Target, a putative pterin-4-alpha-carbinolamine dehydratase: MPQDAKLSAEEIAHALEPLPGWEVKAGKLHKEYRFPDFSRAMGFMVTSAFAIEAMNHHPEWCNVYNRVTVELISHDVGGITRRDVRLAAKLEETAQKML

Starting binder, an 80-residue minibinder: DDDDDDDDDDDDDDEEIRRLFRKLMKLIREYARKRRENGGDDEDIEELKRRIEKTMKKLMKKLGGFDAKFFREQLRALFS

This is the structural model for those sequences.
Amino acid sequence: MPQDAKLSAEEIAHALEPLPGWEVKAGKLHKEYRFPDFSRAMGFMVTSAFAIEAMNHHPEWCNVYNRVTVELISHDVGGITRRDVRLAAKLEETAQKML
Amino acid sequence: DDDDDDDDDDDDDDEEIRRLFRKLMKLIREYARKRRENGGDDEDIEELKRRIEKTMKKLMKKLGGFDAKFFREQLRALFS
Repeated sequence: MPQDAKLSAEEIAHALEPLPGWEVKAGKLHKEYRFPDFSRAMGFMVTSAFAIEAMNHHPEWCNVYNRVTVELISHDVGGITRRDVRLAAKLEETAQKML
Repeated sequence: DDDDDDDDDDDDDDEEIRRLFRKLMKLIREYARKRRENGGDDEDIEELKRRIEKTMKKLMKKLGGFDAKFFREQLRALFS
């Protein structure tokens, strides 16, 4: 199965079980990270940039003070795919190092 | 000169960090594209590597509390 296939709601719910705080919001995977301070939030984004470029899959995200809001969708498919889930998992790994 | 001193004004540290991050993202993306596009090695790519390293060093200085070795390893992986 191509990793680009659109996931069903049930598949998404199952994939998010090990990813605390990730949810489906407006058709995208969504999470708001809150770090101890701005430096940790930016450290998260800087470190995450390497995984993003390696996967060639880019989030819609923003930072305000100690918060980073992330939304993931595969626009070429018009939905959530395994690429989005994998990036979410990588972001969780990185965030655990910065908290 | 692409930007002079880092503006050691404490009021602007957060904005400077965001500016450096955006610059870093642009440089990494441009590096990846140039490396593939021309088979060109050399001057443009080596200059991009140098700018990426400089930008990362400025970021590490501003961020504080992060392991510089960890970020250096990320750069090595990107460049290899």

The site is a largely helical, hydrophobic stretch of the target, including Phe38, Met42, Val46 and Phe50, with Arg40 and Glu53 supplying charge. The binder covers it with three helices and a loop. All structures and outcomes here are computed, and none has been checked by experiment.

## Step 1: Asp14, Arg18, Phe21, Phe66

The binder takes Asp14 to Tyr, Arg18 to Phe, Phe21 to Tyr and Phe66 to Tyr. Asp14 touches target Phe38 and Arg18 grazes target Asn63; Phe21 lies against target Met42, Met45, Val46 and Trp61, and loop residue Phe66 against target Ser39, Arg40, Gly43 and Met98. With these in place, the binder is predicted to underperform the running best. No reliable pose emerges. Burying new hydroxyls may be costly, but no substitution is isolated.

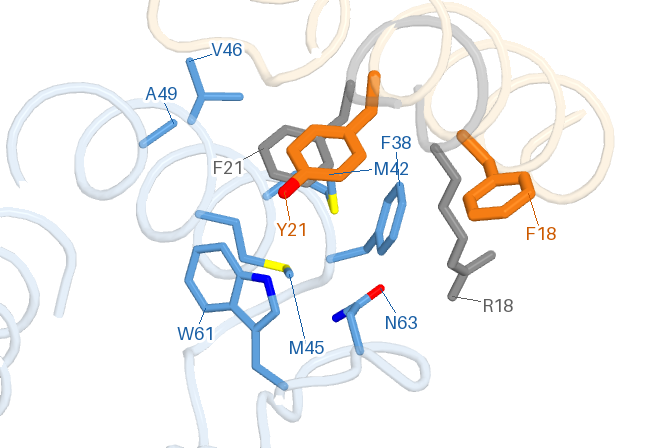
Phe21 to Tyr and Arg18 to Phe, overlaid on the earlier pose near target Phe38, Met42 and Trp61, with old side chains gray, new ones orange and target residues blue. Each close-up shows one of several predicted models, with close polar atoms joined by dashes; the discussion ignores those that don't recur across predictions.

## Step 2: Arg18

Carrying Arg18 to Pro, at the helix 1 position that brushes target Asn63, the binder is impaired in predicted binding. Its placement becomes uncertain, plausibly because proline disrupts the helix.

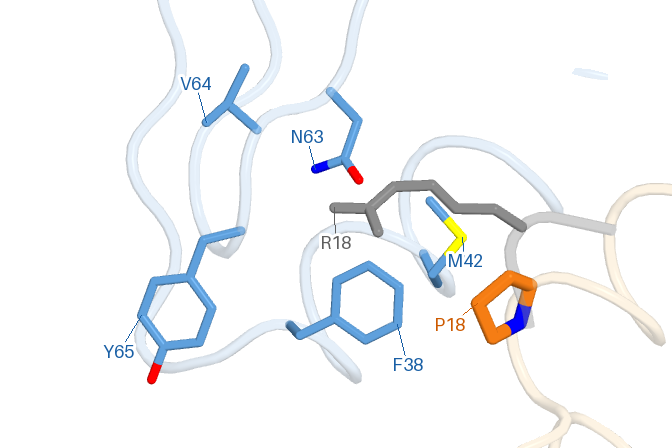
Arg18 to Pro near target Phe38, Met42 and Asn63.

## Step 3: Phe70

Binder Phe70 to Gln replaces a helix 3 ring resting on target Thr47. The predicted outcome is essentially no change, and Phe70 stays. Glutamine touches target Lys97 instead, suggesting that this position tolerates polarity.

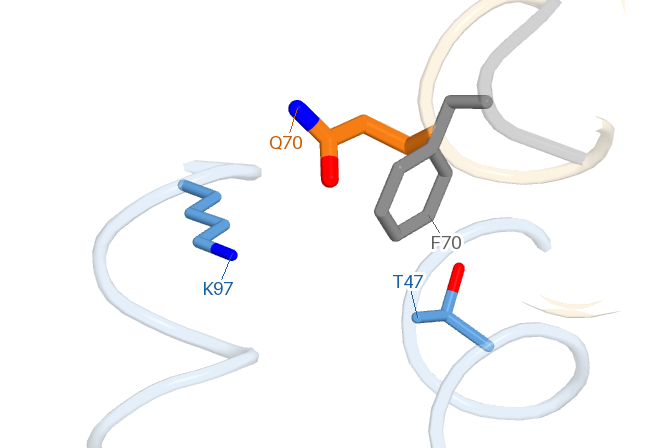
Phe70 to Gln beside target Thr47 and Lys97.

## Step 4: Arg18, Ile28, Gly65, Phe71

The binder takes Arg18 to Tyr, Ile28 to Asn, Gly65 to Gln and Phe71 to Asn. Arg18 skims target Asn63, Ile28 meets target Phe50 and Glu53, Gly65 has no consistent partner, and Phe71 touches target Val46. Predicted binding worsens, with no dependable pose. Swapping two hydrophobic contacts for amides is one possible cause.

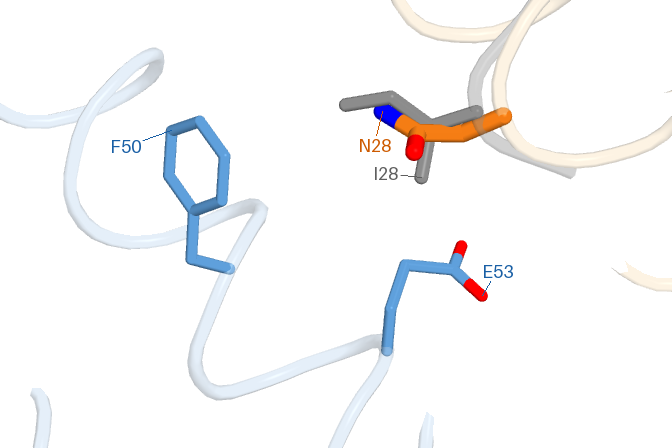
Ile28 to Asn, overlaid on the earlier pose beside target Phe50 and Glu53.

## Step 5: Leu78

Leu78, in binder helix 3, sits against target Phe50. With Leu78 to Phe in place, the binder is predicted to outperform the running best by a wide margin, and the substitution is kept. The new ring meets the same residue, probably with broader aromatic packing. Binder Ile28 also gains target Ala49, while binder Phe71 leaves target Val46.

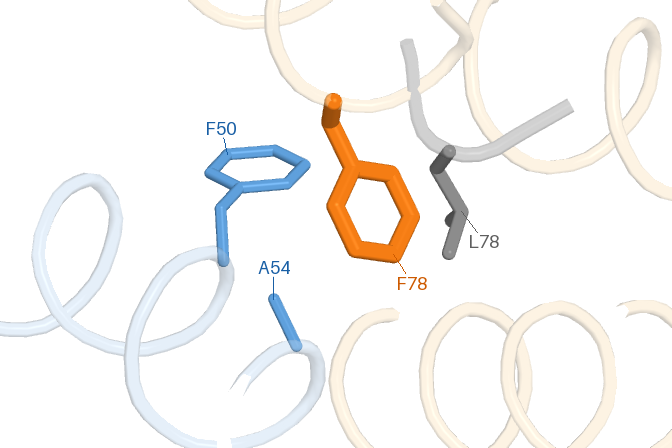
Leu78 to Phe beside target Phe50 and Ala54.

## Step 6: Leu63, Leu75

Binder Leu63, in the loop, touches target Ser39 and Met42, and binder Leu75 touches target Phe50. Carrying Leu63 to Tyr and Leu75 to Ile, the binder is severely impaired in predicted binding. Isoleucine retains its partner, but tyrosine loses Met42, and binder Met56 leaves target Val46. The changed shapes may unsettle neighboring packing.

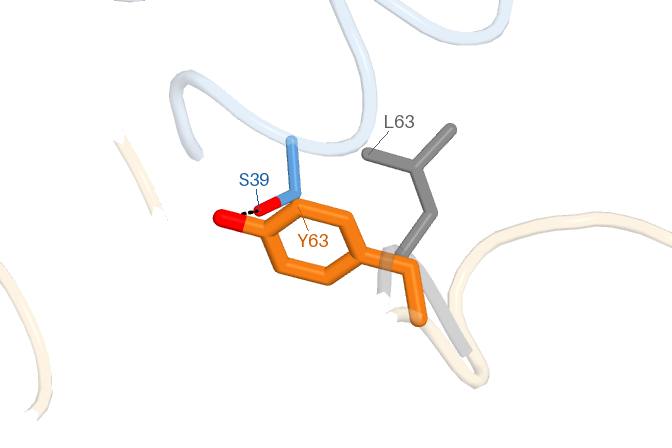
Leu63 to Tyr near target Ser39, with the old binder overlaid on the new pose.

## Step 7: Ile28

Binder Ile28 to Val shortens a side chain touching target Ala49, Phe50 and Glu53. The predicted outcome is about the same, so Ile28 remains. Valine gives up Ala49, perhaps offset by binder Leu24 and Ala32 reaching target Val46 and Glu53, respectively.

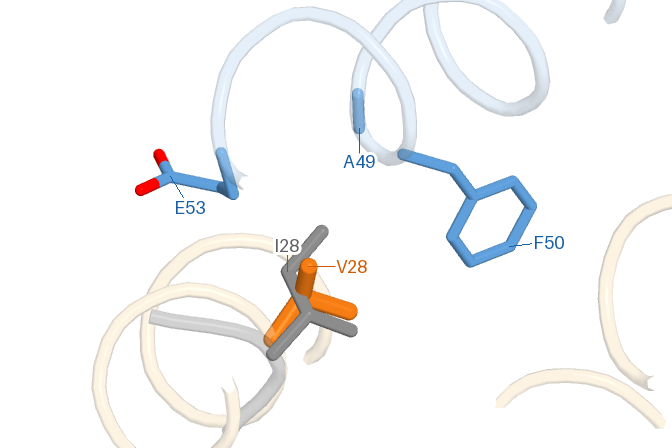
Ile28 to Val beside target Ala49, Phe50 and Glu53.

## Step 8: Asp14, Leu63

The binder takes Asp14 to Glu, next to target Phe38, and Leu63 to Lys, next to target Ser39 and Met42. Predicted binding worsens. Glutamate leaves Phe38 and only grazes target Tyr65, while lysine scarcely reaches Ser39. Both replacements of Leu63 lose Met42, hinting that leucine fits best, though neither is tested alone.

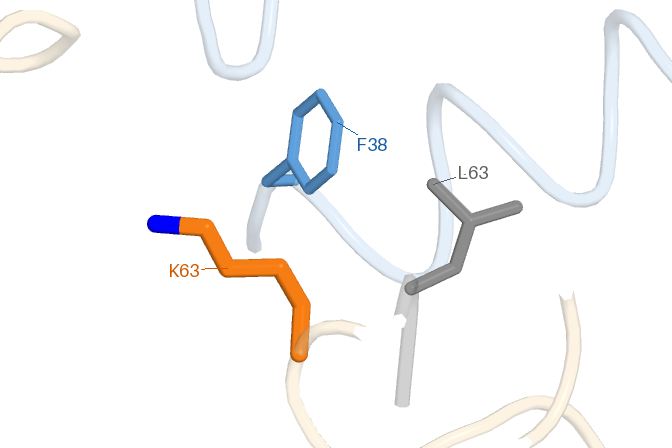
Leu63 to Lys with target Phe38, the old binder overlaid on the new pose.

## Step 9: Leu24

Leu24, in binder helix 1, lightly touches target Val46 and Phe50. With Leu24 to Lys in place, the binder is expected to underperform the running best. Lysine lies against both and hydrogen bonds to the Val46 backbone, but these gains probably do not repay placing a charge among hydrophobic groups.

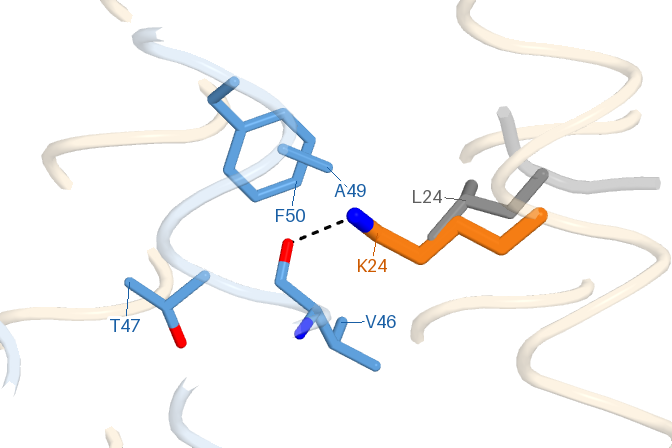
Leu24 to Lys beside target Val46 and Phe50.

## Step 10: Arg29, Arg36, Phe70, Phe78

The binder takes Arg29 to Val, Arg36 to Gln, Phe70 to Leu and Phe78 to Tyr. Arg29 forms a salt bridge with target Glu53, and Arg36 brushes target Glu53 and Asn56. Phe70 touches target Thr47 and Met98, and Phe78 target Phe50. Carrying all four, the binder is greatly impaired in predicted binding and has no trustworthy pose. The lost salt bridge and the hydroxyl at 78 are both plausible causes.

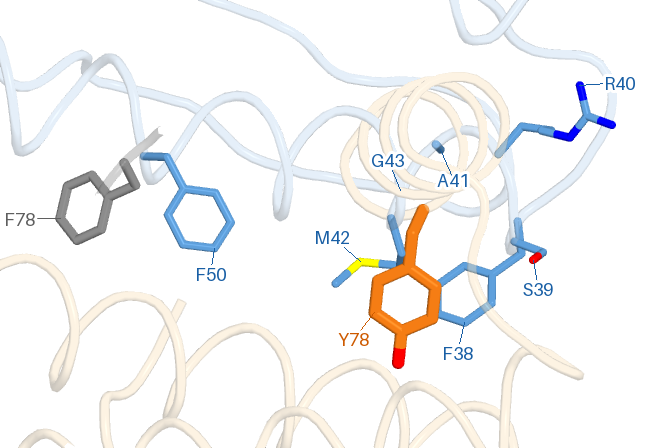
Phe78 to Tyr, overlaid on the earlier pose, with target Phe38, Met42 and Phe50.

## Step 11: Ile28, Gln74

The binder takes Ile28 to Leu, against target Ala49, Phe50 and Glu53, and Gln74 to Lys, against target Thr47 and Phe50. The predicted outcome is an improvement, and both carry forward. Each keeps its partners, while binder Phe78 gains target Ala54. Closer packing around Phe50 may be responsible, but the credit cannot be divided.

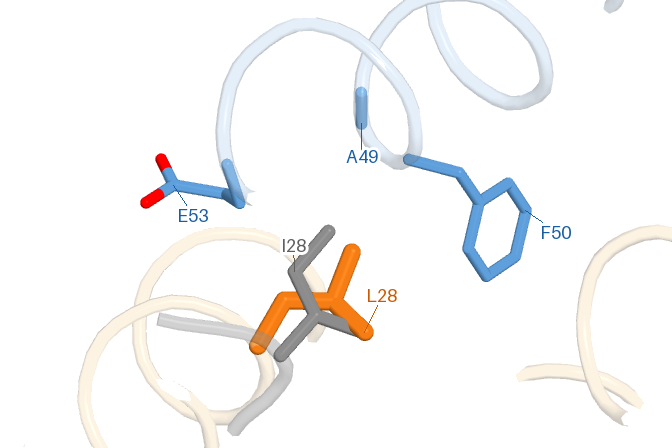
Ile28 to Leu beside target Ala49, Phe50 and Glu53.

## Step 12: Leu24, Met25, Phe70, Lys74

The binder takes Leu24 to Ile, Met25 to Val, Phe70 to His and Lys74 to Asp. Leu24 grazes target Val46, Met25 touches target Ala49, Phe70 meets target Thr47 and Lys97, and Lys74 meets target Thr47 and Phe50. Predicted binding worsens. Ile24 and His70 make no lasting contact, Val25 makes only faint ones, and Asp74 keeps just Phe50. Binder Phe21 also loses target Trp61, so thinner packing overall is a likely explanation.

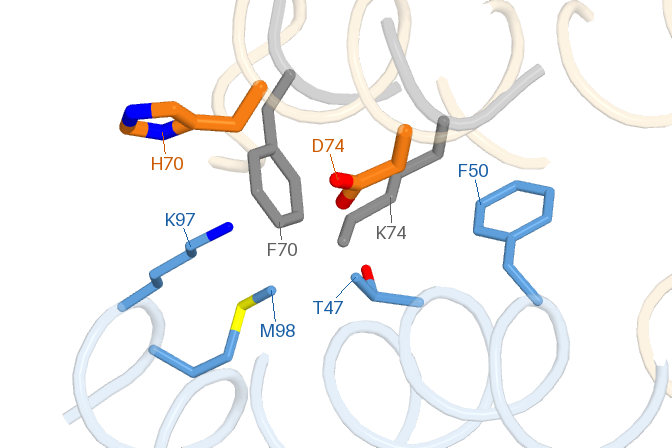
Lys74 to Asp and Phe70 to His near target Thr47, Phe50 and Lys97.

## Step 13: Ile45, Phe70

Ile45, in binder helix 2, has no regular target contact, while binder Phe70 touches target Thr47 and Lys97. With Ile45 to Met and Phe70 to Tyr in place, the binder is predicted to roughly match the running best, and neither is kept. Methionine stays off the interface and tyrosine repeats the old contacts, which likely explains the tie.

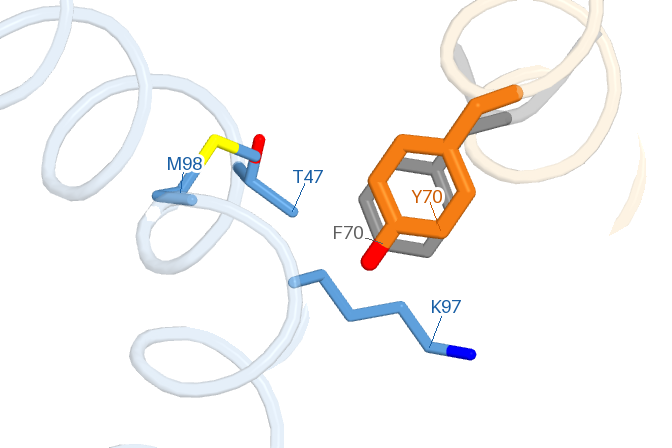
Phe70 to Tyr beside target Thr47, Lys97 and Met98.

## Step 14: Leu28, Phe66

Binder Leu28 touches target Ala49, Phe50 and Glu53, and binder Phe66 covers target Ser39, Arg40, Gly43 and Met98. Carrying Leu28 to Ile and Phe66 to Glu, the binder is sharply impaired in predicted binding. Isoleucine keeps all its partners, whereas glutamate holds none, even Arg40. Since earlier designs accommodate Ile28, the missing ring is the likelier cause.

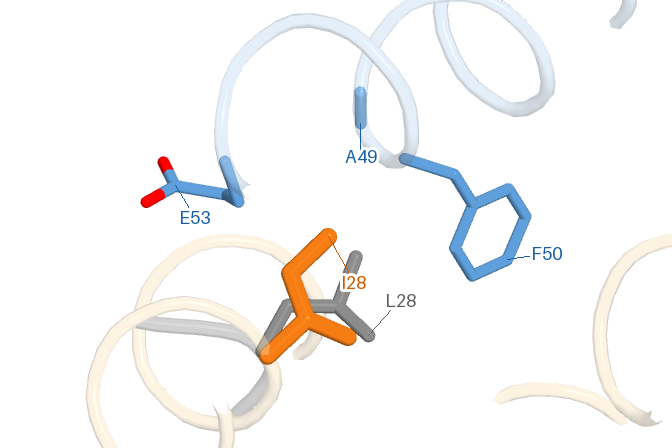
Leu28 to Ile beside target Ala49, Phe50 and Glu53.

## Step 15: Arg18, Ala68, Phe70, Phe71

The binder takes Arg18 to Tyr, Ala68 to Asn, Phe70 to Tyr and Phe71 to Met. Arg18 now touches target Phe38 and hydrogen bonds to target Asn63; Ala68 has no consistent partner, Phe70 meets target Thr47 and Lys97, and Phe71 meets target Val46. The predicted outcome is an improvement, and all four are kept.

Tyr18 preserves arginine's contacts and adds target Met42. Tyr70 adds target Thr94 and a hydrogen bond to target Glu93, Met71 adds target Gly43, and Asn68 stays clear. The backbone of binder Gly65 also bonds to target Arg40. Wider coverage probably helps, but neither tyrosine brought a gain in its earlier combination, so the credit belongs to the set.

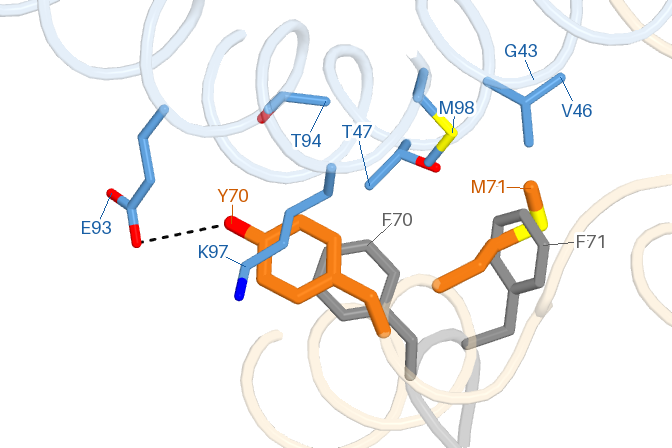
Phe70 to Tyr and Phe71 to Met near target Gly43, Val46, Glu93 and Lys97.

## Step 16: Met56

Met56 to Gln alters a binder helix 2 residue lying against target Val46 and Phe50. Predicted binding worsens. Glutamine holds neither contact, and the bond from binder Gly65 to target Arg40 disappears. An amide probably suits this oily surface poorly.

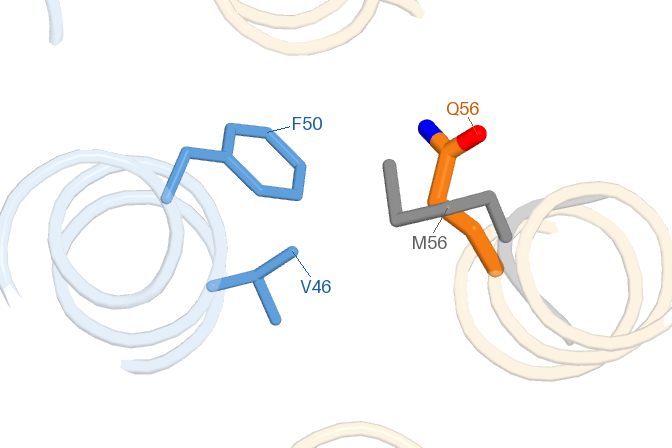
Met56 to Gln near target Val46 and Phe50.

## What the target wants

The best design comes from step 15, with a confidently modelled interface and far better predicted binding than the start: DDDDDDDDDDDDDDEEIYRLFRKLMKLLREYARKRRENGGDDEDIEELKRRIEKTMKKLMKKLGGFDNKYMREKLRAFFS

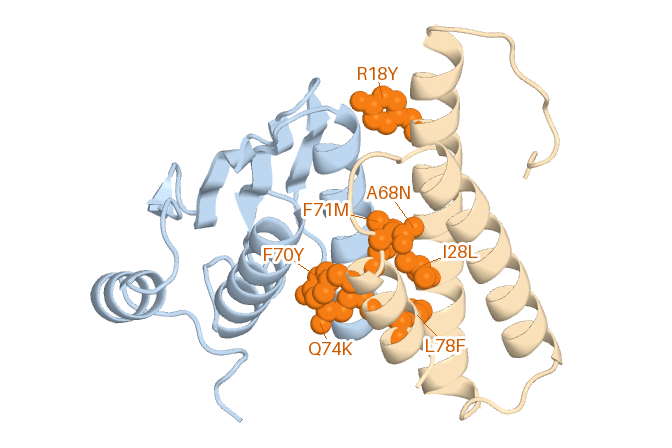
The final complex, with the target pale blue, the binder pale orange and side chains that differ from the start as orange spheres.

The predictions favor hydrophobic packing around target Phe50 from binder Leu28, Met56, Leu75 and the chain of Lys74, with Phe78 giving the clearest single gain. Binder Ile17, Phe21 and Leu63 cover target Met42, Met71 rests on target Val46, and Phe66 supplies a ring against target Arg40, Gly43 and Met98.

Polar groups fit around this core: binder Arg29 pairs with target Glu53, and Tyr18 and Tyr70 combine packing with hydrogen bonds to target Asn63 and Glu93. Position 70 also tolerates glutamine, and 28 valine.

The predictions disfavor proline at binder position 18, lysine at 24 and glutamine at 56. Evidence from combined substitutions also cautions against charge at 63 or 66, shorter side chains at 25 or 74, and added hydroxyls at 21 or 78.